Interviewer: The target is a phage integrase SAM-like domain-containing protein from Parabacteroides.

Target sequence: MTQNIFVYMDFQVARKREAGKDSTADLYRVVRNRLYRFWKGASLQWTDITTAMVDDFGGSLRAEGLAVNTVNSYLSSFRALCHTALREGLPGPACDPFAGLHLKREE

Starting minibinder: MTERERDERELAELRRGAPELVATLEERGESPRLIGLATRFAEAIQRAKNPSGVSREIRRFLSQ

Here is the predicted structure of the unmutated complex.
Amino acid sequence: MTQNIFVYMDFQVARKREAGKDSTADLYRVVRNRLYRFWKGASLQWTDITTAMVDDFGGSLRAEGLAVNTVNSYLSSFRALCHTALREGLPGPACDPFAGLHLKREE
Amino acid sequence: MTERERDERELAELRRGAPELVATLEERGESPRLIGLATRFAEAIQRAKNPSGVSREIRRFLSQ
Repeated sequence: MTQNIFVYMDFQVARKREAGKDSTADLYRVVRNRLYRFWKGASLQWTDITTAMVDDFGGSLRAEGLAVNTVNSYLSSFRALCHTALREGLPGPACDPFAGLHLKREE
Repeated sequence: MTERERDERELAELRRGAPELVATLEERGESPRLIGLATRFAEAIQRAKNPSGVSREIRRFLSQ
């Protein structure tokens, strides 16, 4: 089954707004728009999300000059979205594309 | 590709994919509440005139 992840990301934004979680919705929307600009295509499939793709996306965010904590927040949100998809029975990424990524919220 | 052409392509893909998401949630037996939200989300995408308008349409249906 093929699904455009940008559709799913936009749906997650709507879900957060419906739940009254506007700050989270705003974060998801920012991440979605950055990913769309990075990807350069209108459609992103679950099979496109690999460790290399995630690393390259992180690199693009750092190249914009974003602070380390901001980049980590964006990547953590992307990871959370993928985990939510798996819990809801969607295919999700074939392998854990975040396996080598260390995202810390505490020291 | 121009920004307008990119926006048109993006919106077309959203309009094509949103009904597919609804169908997927139905096949998985998701709750009526989640399916209902996905259905309204798909309708908002149909009404939006550009990708940036999607957020505006979603806020409209949530305020109903």

All structures and effects on binding here are computed predictions, not measurements.

What does Phe41Lys/Arg59Gln/Leu62Trp do to the binder?

Designer: It is predicted to be strongly deleterious. In the starting design, our incumbent, Phe41 lies against target Val7, Asp10 and Phe11, Arg59 against target Arg17, and Leu62 against target Arg17 and Glu18. The variant has no reliable placement, perhaps because lysine brings charge into a largely hydrophobic patch.

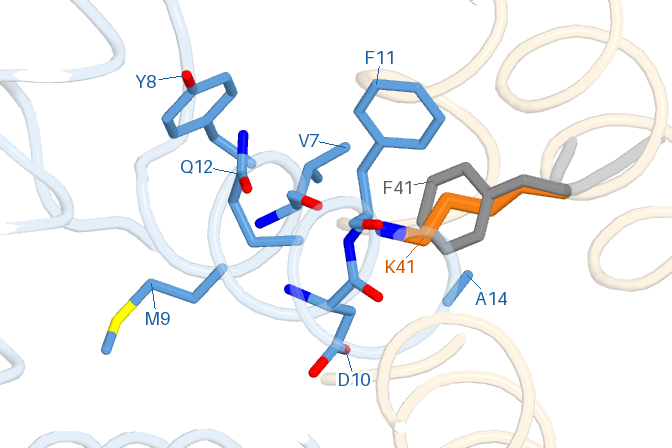
Phe41Lys overlaid on the incumbent's pose near target Val7, Asp10 and Phe11, with the old side chain gray, the new orange and target residues blue. Each close-up shows one of several predicted models, with close polar atoms joined by dashes; some don't hold up in repeat predictions, and the text doesn't count them.

Interviewer: And Leu37Trp/Ala38Leu/Phe41Trp?

Designer: Predicted binding diminishes sharply. All three original residues, on the binder's second helix, touch target Phe11. Enlarging them together may overcrowd it, though no dependable pose emerges to show this.

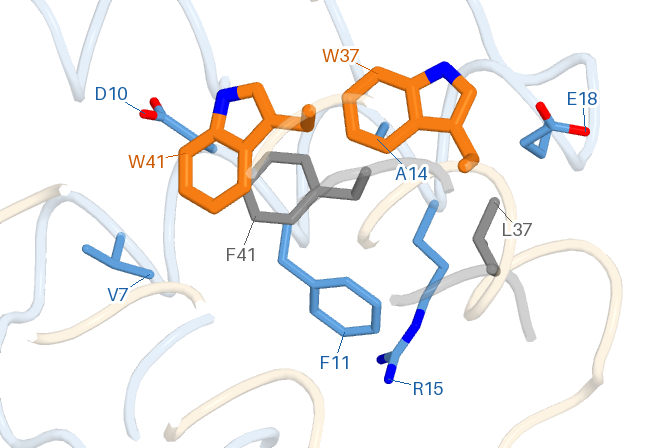
Phe41Trp and Leu37Trp beside target Phe11, Ala14 and Arg15.

Interviewer: What about Glu30Lys/Leu34Arg/Arg59Gln?

Designer: This is predicted to be highly deleterious, leaving the docking uncertain. Binder Leu34 rests on target Phe11 and Arg15, so arginine there could both spoil nonpolar packing and meet a like charge.

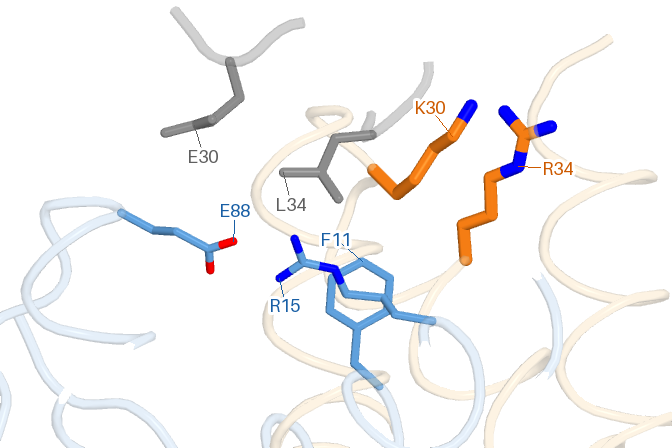
Leu34Arg and Glu30Lys overlaid on the incumbent's pose near target Phe11, Arg15 and Glu88.

Interviewer: How does Leu21Val/Glu30Tyr fare?

Designer: It is predicted to be neutral, so the incumbent stays. In the first helix, the shorter Val21 keeps target Phe11 and trades target Val7 for Thr2. In the loop, Tyr30 leans on target Glu88, which Glu30 only grazed.

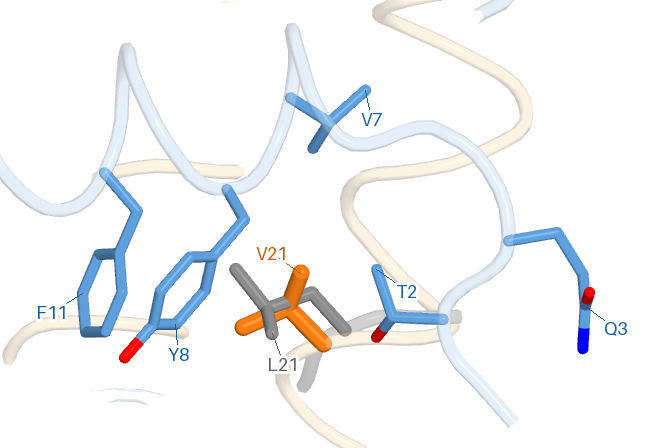
Leu21Val near target Thr2, Val7 and Phe11.

Interviewer: And Arg6Glu/Gly17Tyr/Glu20Thr?

Designer: Expect greatly diminished binding, with no credible pose. Binder Arg6 lies against target Tyr36, while Gly17 and Glu20 only brush the target. Charge reversal at 6 or bulk at 17 could be responsible.

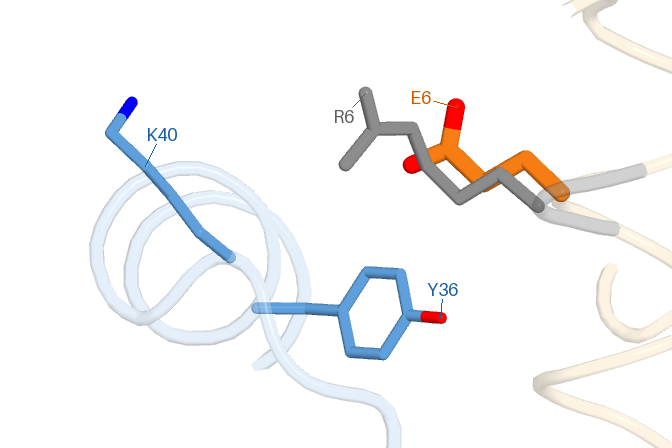
Arg6Glu overlaid on the incumbent's pose near target Tyr36 and Lys40.

Interviewer: What happens with Gly17Ala/Arg33Ala/Phe41Ala?

Designer: The set is predicted to be deleterious. Ala17 gains contact with target Asn4 and Val7, but Ala33 loses the salt bridge to target Glu18, and Ala41 gives up the ring's packing on target Val7, Asp10 and Phe11. The losses presumably outweigh the gain.

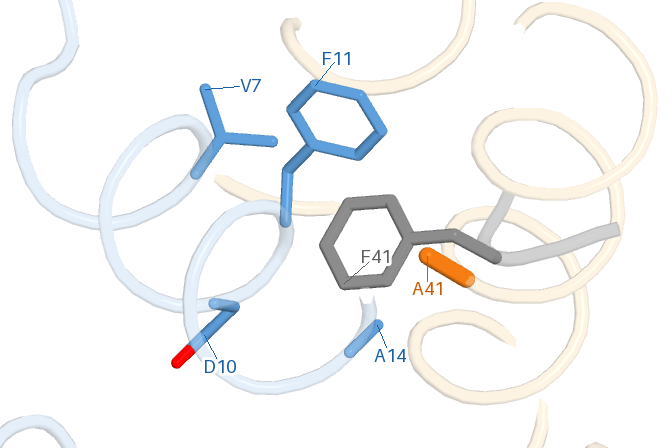
Phe41Ala near target Val7, Asp10 and Phe11.

Interviewer: And Leu14Val/Ser55Thr?

Designer: It is predicted to diminish binding severely. Val14 still meets target Val7, position 55 still hardly reaches the target, and binder Leu62 leaves target Arg17. The contacts don't explain so large a drop, although β-branched residues generally suit helices poorly.

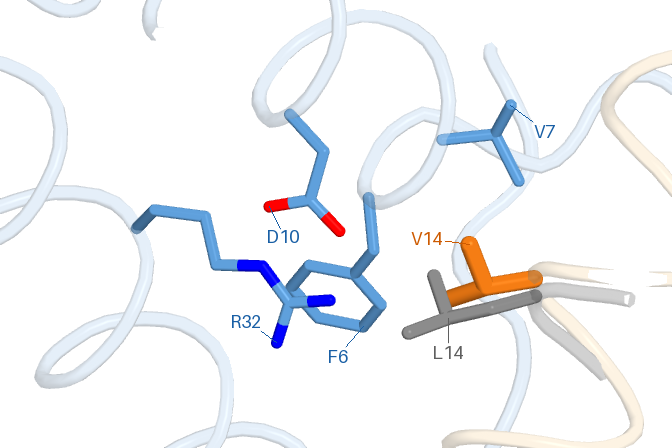
Leu14Val near target Phe6, Val7 and Asp10.

Interviewer: What of Glu10Asp/Arg59Gln?

Designer: The prediction is neutral. Asp10 trades the salt bridge with target Arg32 for hydrogen bonds to target Tyr36 and the Ala42 backbone. Gln59 removes a like charge beside target Arg17, but binder Arg6 and Leu62 lose packing, perhaps cancelling the gains.

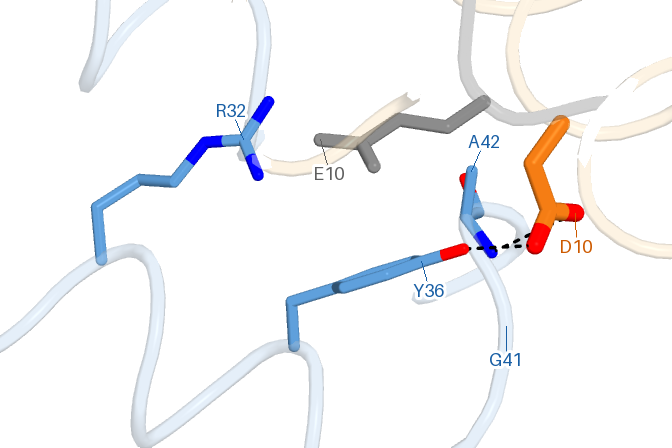
Glu10Asp among target Arg32, Tyr36, Gly41 and Ala42.

Interviewer: And Ala38Gln/Leu62Ala?

Designer: This pair is predicted to be very deleterious, with no trustworthy pose. Glutamine may be too large and polar where Ala38 meets target Phe11, and alanine too short to replace Leu62 against target Arg17 and Glu18.

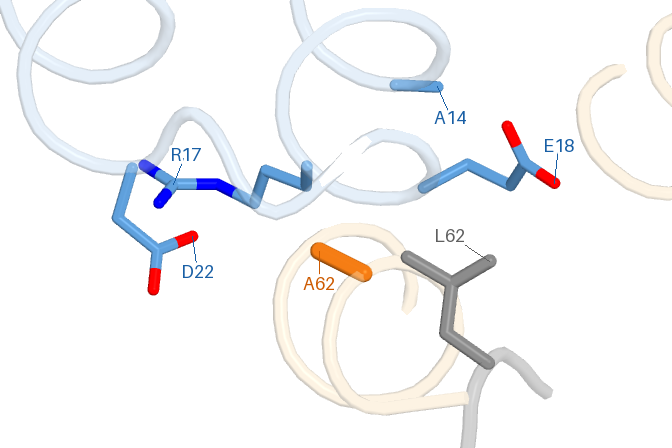
Leu62Ala overlaid on the incumbent's pose near target Ala14, Arg17 and Glu18.

Interviewer: How about Glu10Asp/Leu62Met?

Designer: It is predicted to boost binding and becomes the incumbent. Asp10 here keeps both the salt bridge to target Arg32 and the packing on target Tyr36. On the third helix, Met62 retains target Glu18 and moves from target Arg17 to Ala14. Flexible methionine may fit that small nonpolar residue well, but neither change is tested alone.

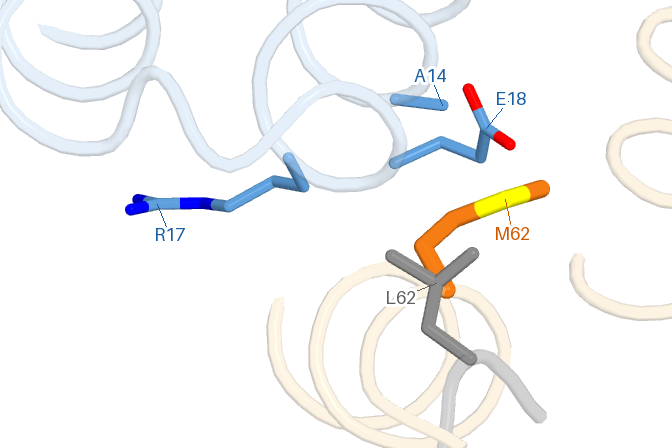
Leu62Met beside target Ala14, Arg17 and Glu18.

Interviewer: What does Glu13Val/Ser55Asp do?

Designer: Binding is predicted to diminish. Position 13 only skims target Asn4, Val7 and Ala42 before and after, as position 55 does target Arg29. The contacts offer little explanation.

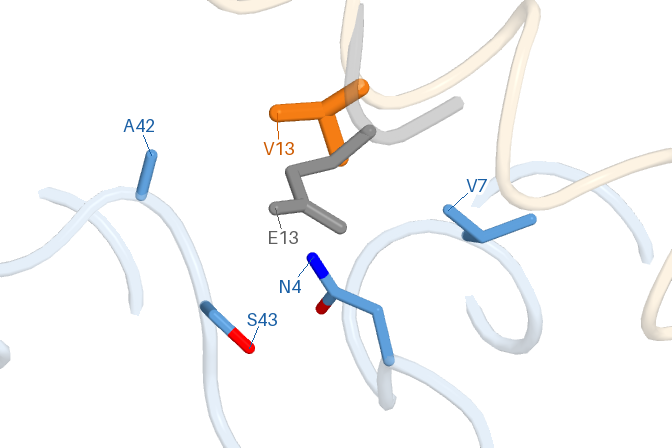
Glu13Val near target Asn4, Val7, Ala42 and Ser43.

Interviewer: And Arg6Gln/Leu14Glu/Leu21Tyr?

Designer: The predicted effect is strongly deleterious, and the placement becomes unreliable. Binder Leu14 sits on target Val7 and Asp10, where glutamate would face a like charge. Tyrosine may also crowd Leu21's niche among target Tyr8, Phe11 and Leu90.

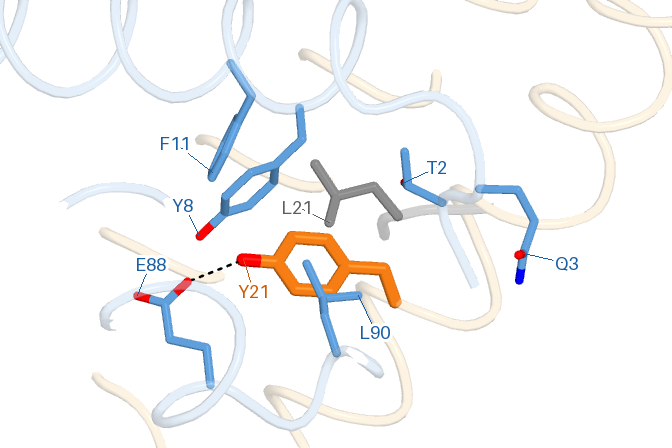
Leu21Tyr near target Tyr8, Phe11 and Leu90.

Interviewer: What about Leu37Met/Ser55Asp?

Designer: It is predicted to be neutral and is not kept. Met37 adds target Arg15 to leucine's contact with target Phe11, and Asp55 forms salt bridges with target Arg17 and Arg29. Those bridges may only repay the cost of shedding water.

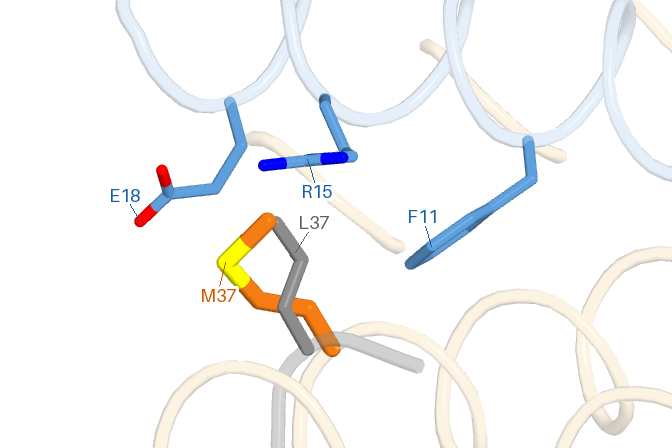
Leu37Met beside target Phe11, Arg15 and Glu18.

Interviewer: And Arg6Pro/Arg33Pro/Ala38Val?

Designer: Predicted binding diminishes drastically, and no convincing complex forms. Prolines could disrupt the first two helices, including Arg6's contact with target Tyr36, while valine adds bulk against target Phe11.

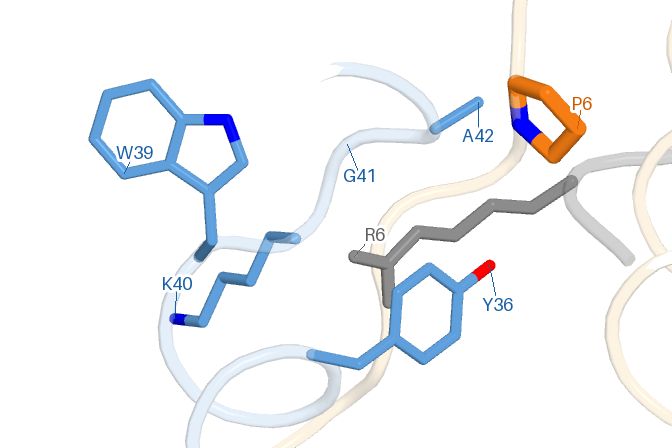
Arg6Pro near target Tyr36 and Lys40.

Interviewer: How does Leu25Ile/Arg28Ile/Arg59Tyr turn out?

Designer: It is predicted to be severely deleterious, with the pose unresolved. Binder Leu25 grazes target Phe11, Arg28 lies on target Gly89, and Arg59 is near target Arg17. Isoleucine may lack the reach needed at 28, though any of the changes could be responsible.

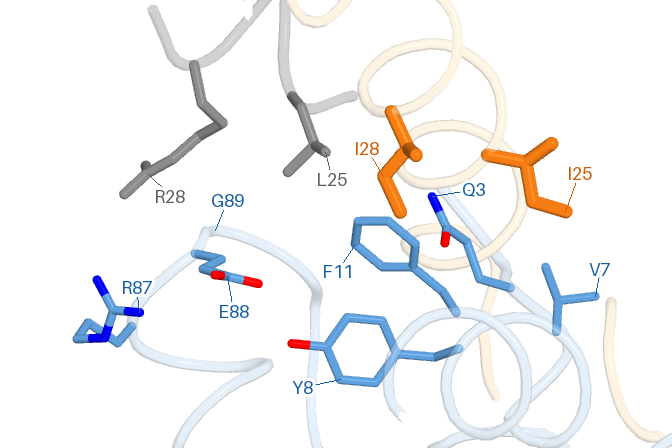
Arg28Ile and Leu25Ile overlaid on the incumbent's pose near target Phe11, Glu88 and Gly89.

Interviewer: And Ile35Val/Leu37Met/Arg47Glu?

Designer: This is predicted to be beneficial and becomes the incumbent. Met37 again spans target Phe11 and Arg15, while binder Met62 loses target Glu18. Positions 35 and 47 make no lasting target contact before or after. Since Met37 appeared in a neutral trial, they may contribute indirectly, through the fold or overall charge.

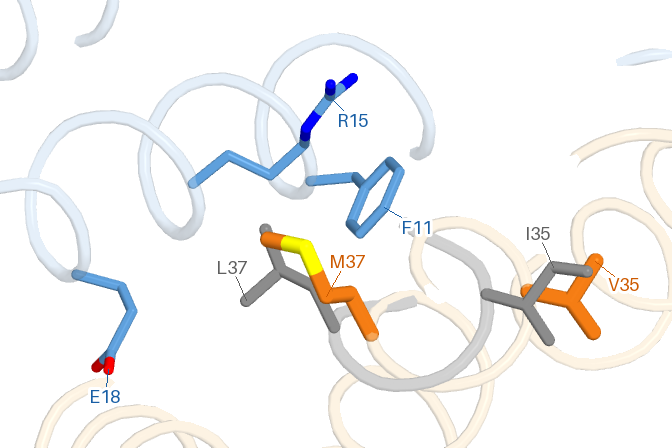
Leu37Met and Ile35Val with target Phe11, Arg15 and Glu18.

Interviewer: What about Glu13Val/Glu30Lys?

Designer: The pair is predicted to diminish binding. Val13 loosens the contact with target Ala42, Lys30 leaves target Glu88, and binder Arg6 and Asp10 lose interactions with target Tyr36. Both trials with Val13 fare worse, suggesting that glutamate suits this position better.

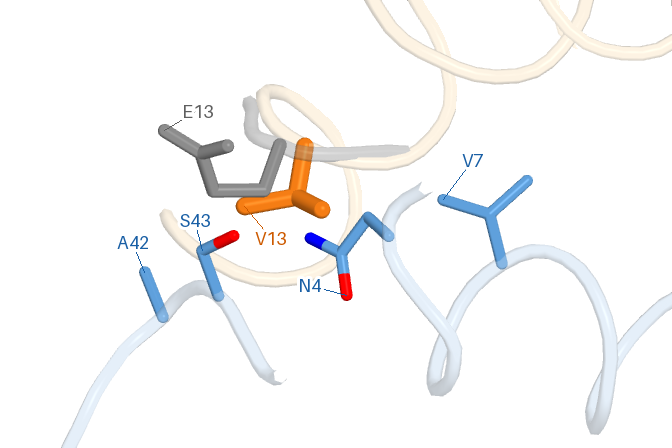
Glu13Val near target Asn4, Val7 and Ala42.

Interviewer: And Phe41Ala/Ser55Asp/Phe61Lys?

Designer: It is predicted to be deleterious. Ala41 keeps target Phe11 but loses target Asp10. Asp55 bridges to target Arg17 and Arg29, yet approaches the like-charged target Asp26. Binder Arg6 and Arg9 lose bonds to target Tyr36, and neither residue at 61 steadily touches the target.

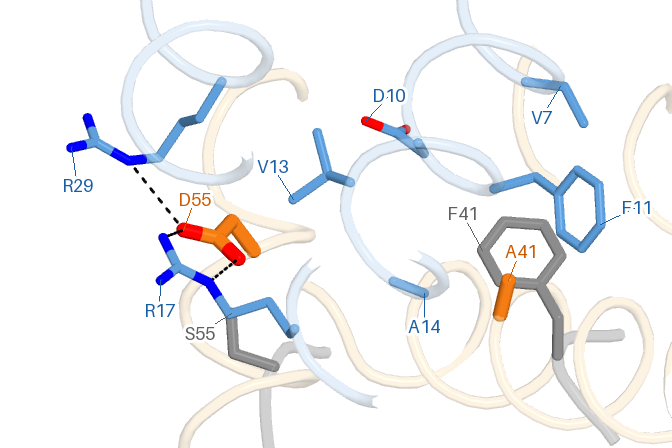
Phe41Ala and Ser55Asp with target Asp10, Phe11, Arg17 and Arg29.

Interviewer: What about just Phe41Ala/Ser55Asp?

Designer: That is predicted to be neutral, so the incumbent stands. The pose shifts, with Ala41 and Asp55 making the same contacts as in the previous trial. The only sequence difference is Phe61Lys, which implicates it in that loss, perhaps because Phe61 supports the binder's own fold.

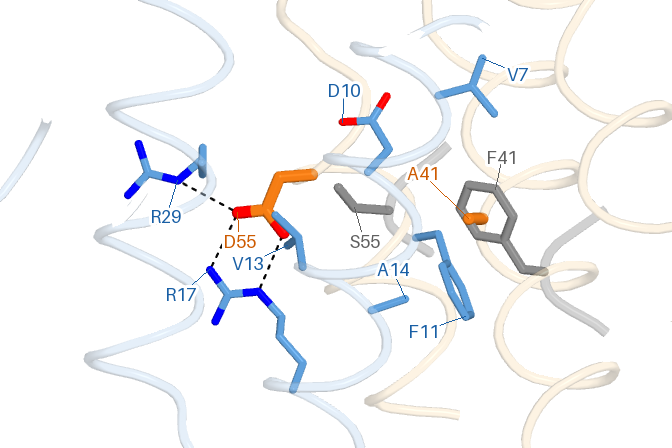
Phe41Ala and Ser55Asp near target Phe11, Val13, Arg17 and Arg29.

Interviewer: Which design comes out best overall?

Designer: The one carrying Glu10Asp/Ile35Val/Leu37Met/Arg47Glu/Leu62Met, which has a confidently modelled interface and is predicted to bind better than the start.

Its sequence: MTERERDERDLAELRRGAPELVATLEERGESPRLVGMATRFAEAIQEAKNPSGVSREIRRFMSQ

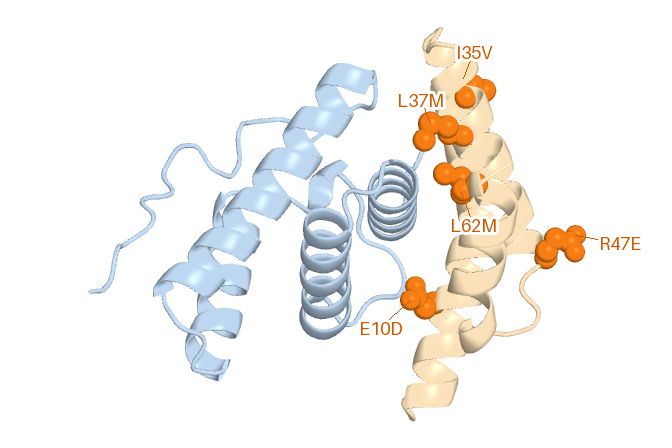
The final complex, with the target pale blue, the binder pale orange and side chains that differ from the start as orange spheres.

Interviewer: What does this target want from a binder?

Designer: The predictions favor a hydrophobic cradle for target Phe11, made of binder Leu21, Leu34, Met37, a small Ala38 and Phe41, though Val21 and Ala41 are each tolerated in some combinations. Beside it, they favor Leu14 on target Val7, and nonpolar Ile58 and Met62 on target Ala14.

The favored edges are polar. An acid at binder position 10 pairs with target Arg32, Arg6 and Arg9 engage target Tyr36, Glu13 lies on target Ala42, and Arg28 reaches the backbone of target Gly89. Extra salt bridges from Asp55 bring no clear predicted gain.

Because the changes come in groups, the warnings are inferences: avoid charge or much extra bulk around target Phe11, proline or valine at the helical positions 6, 13, 14, 33 and 38 where they were tried, and lysine in place of binder Phe61.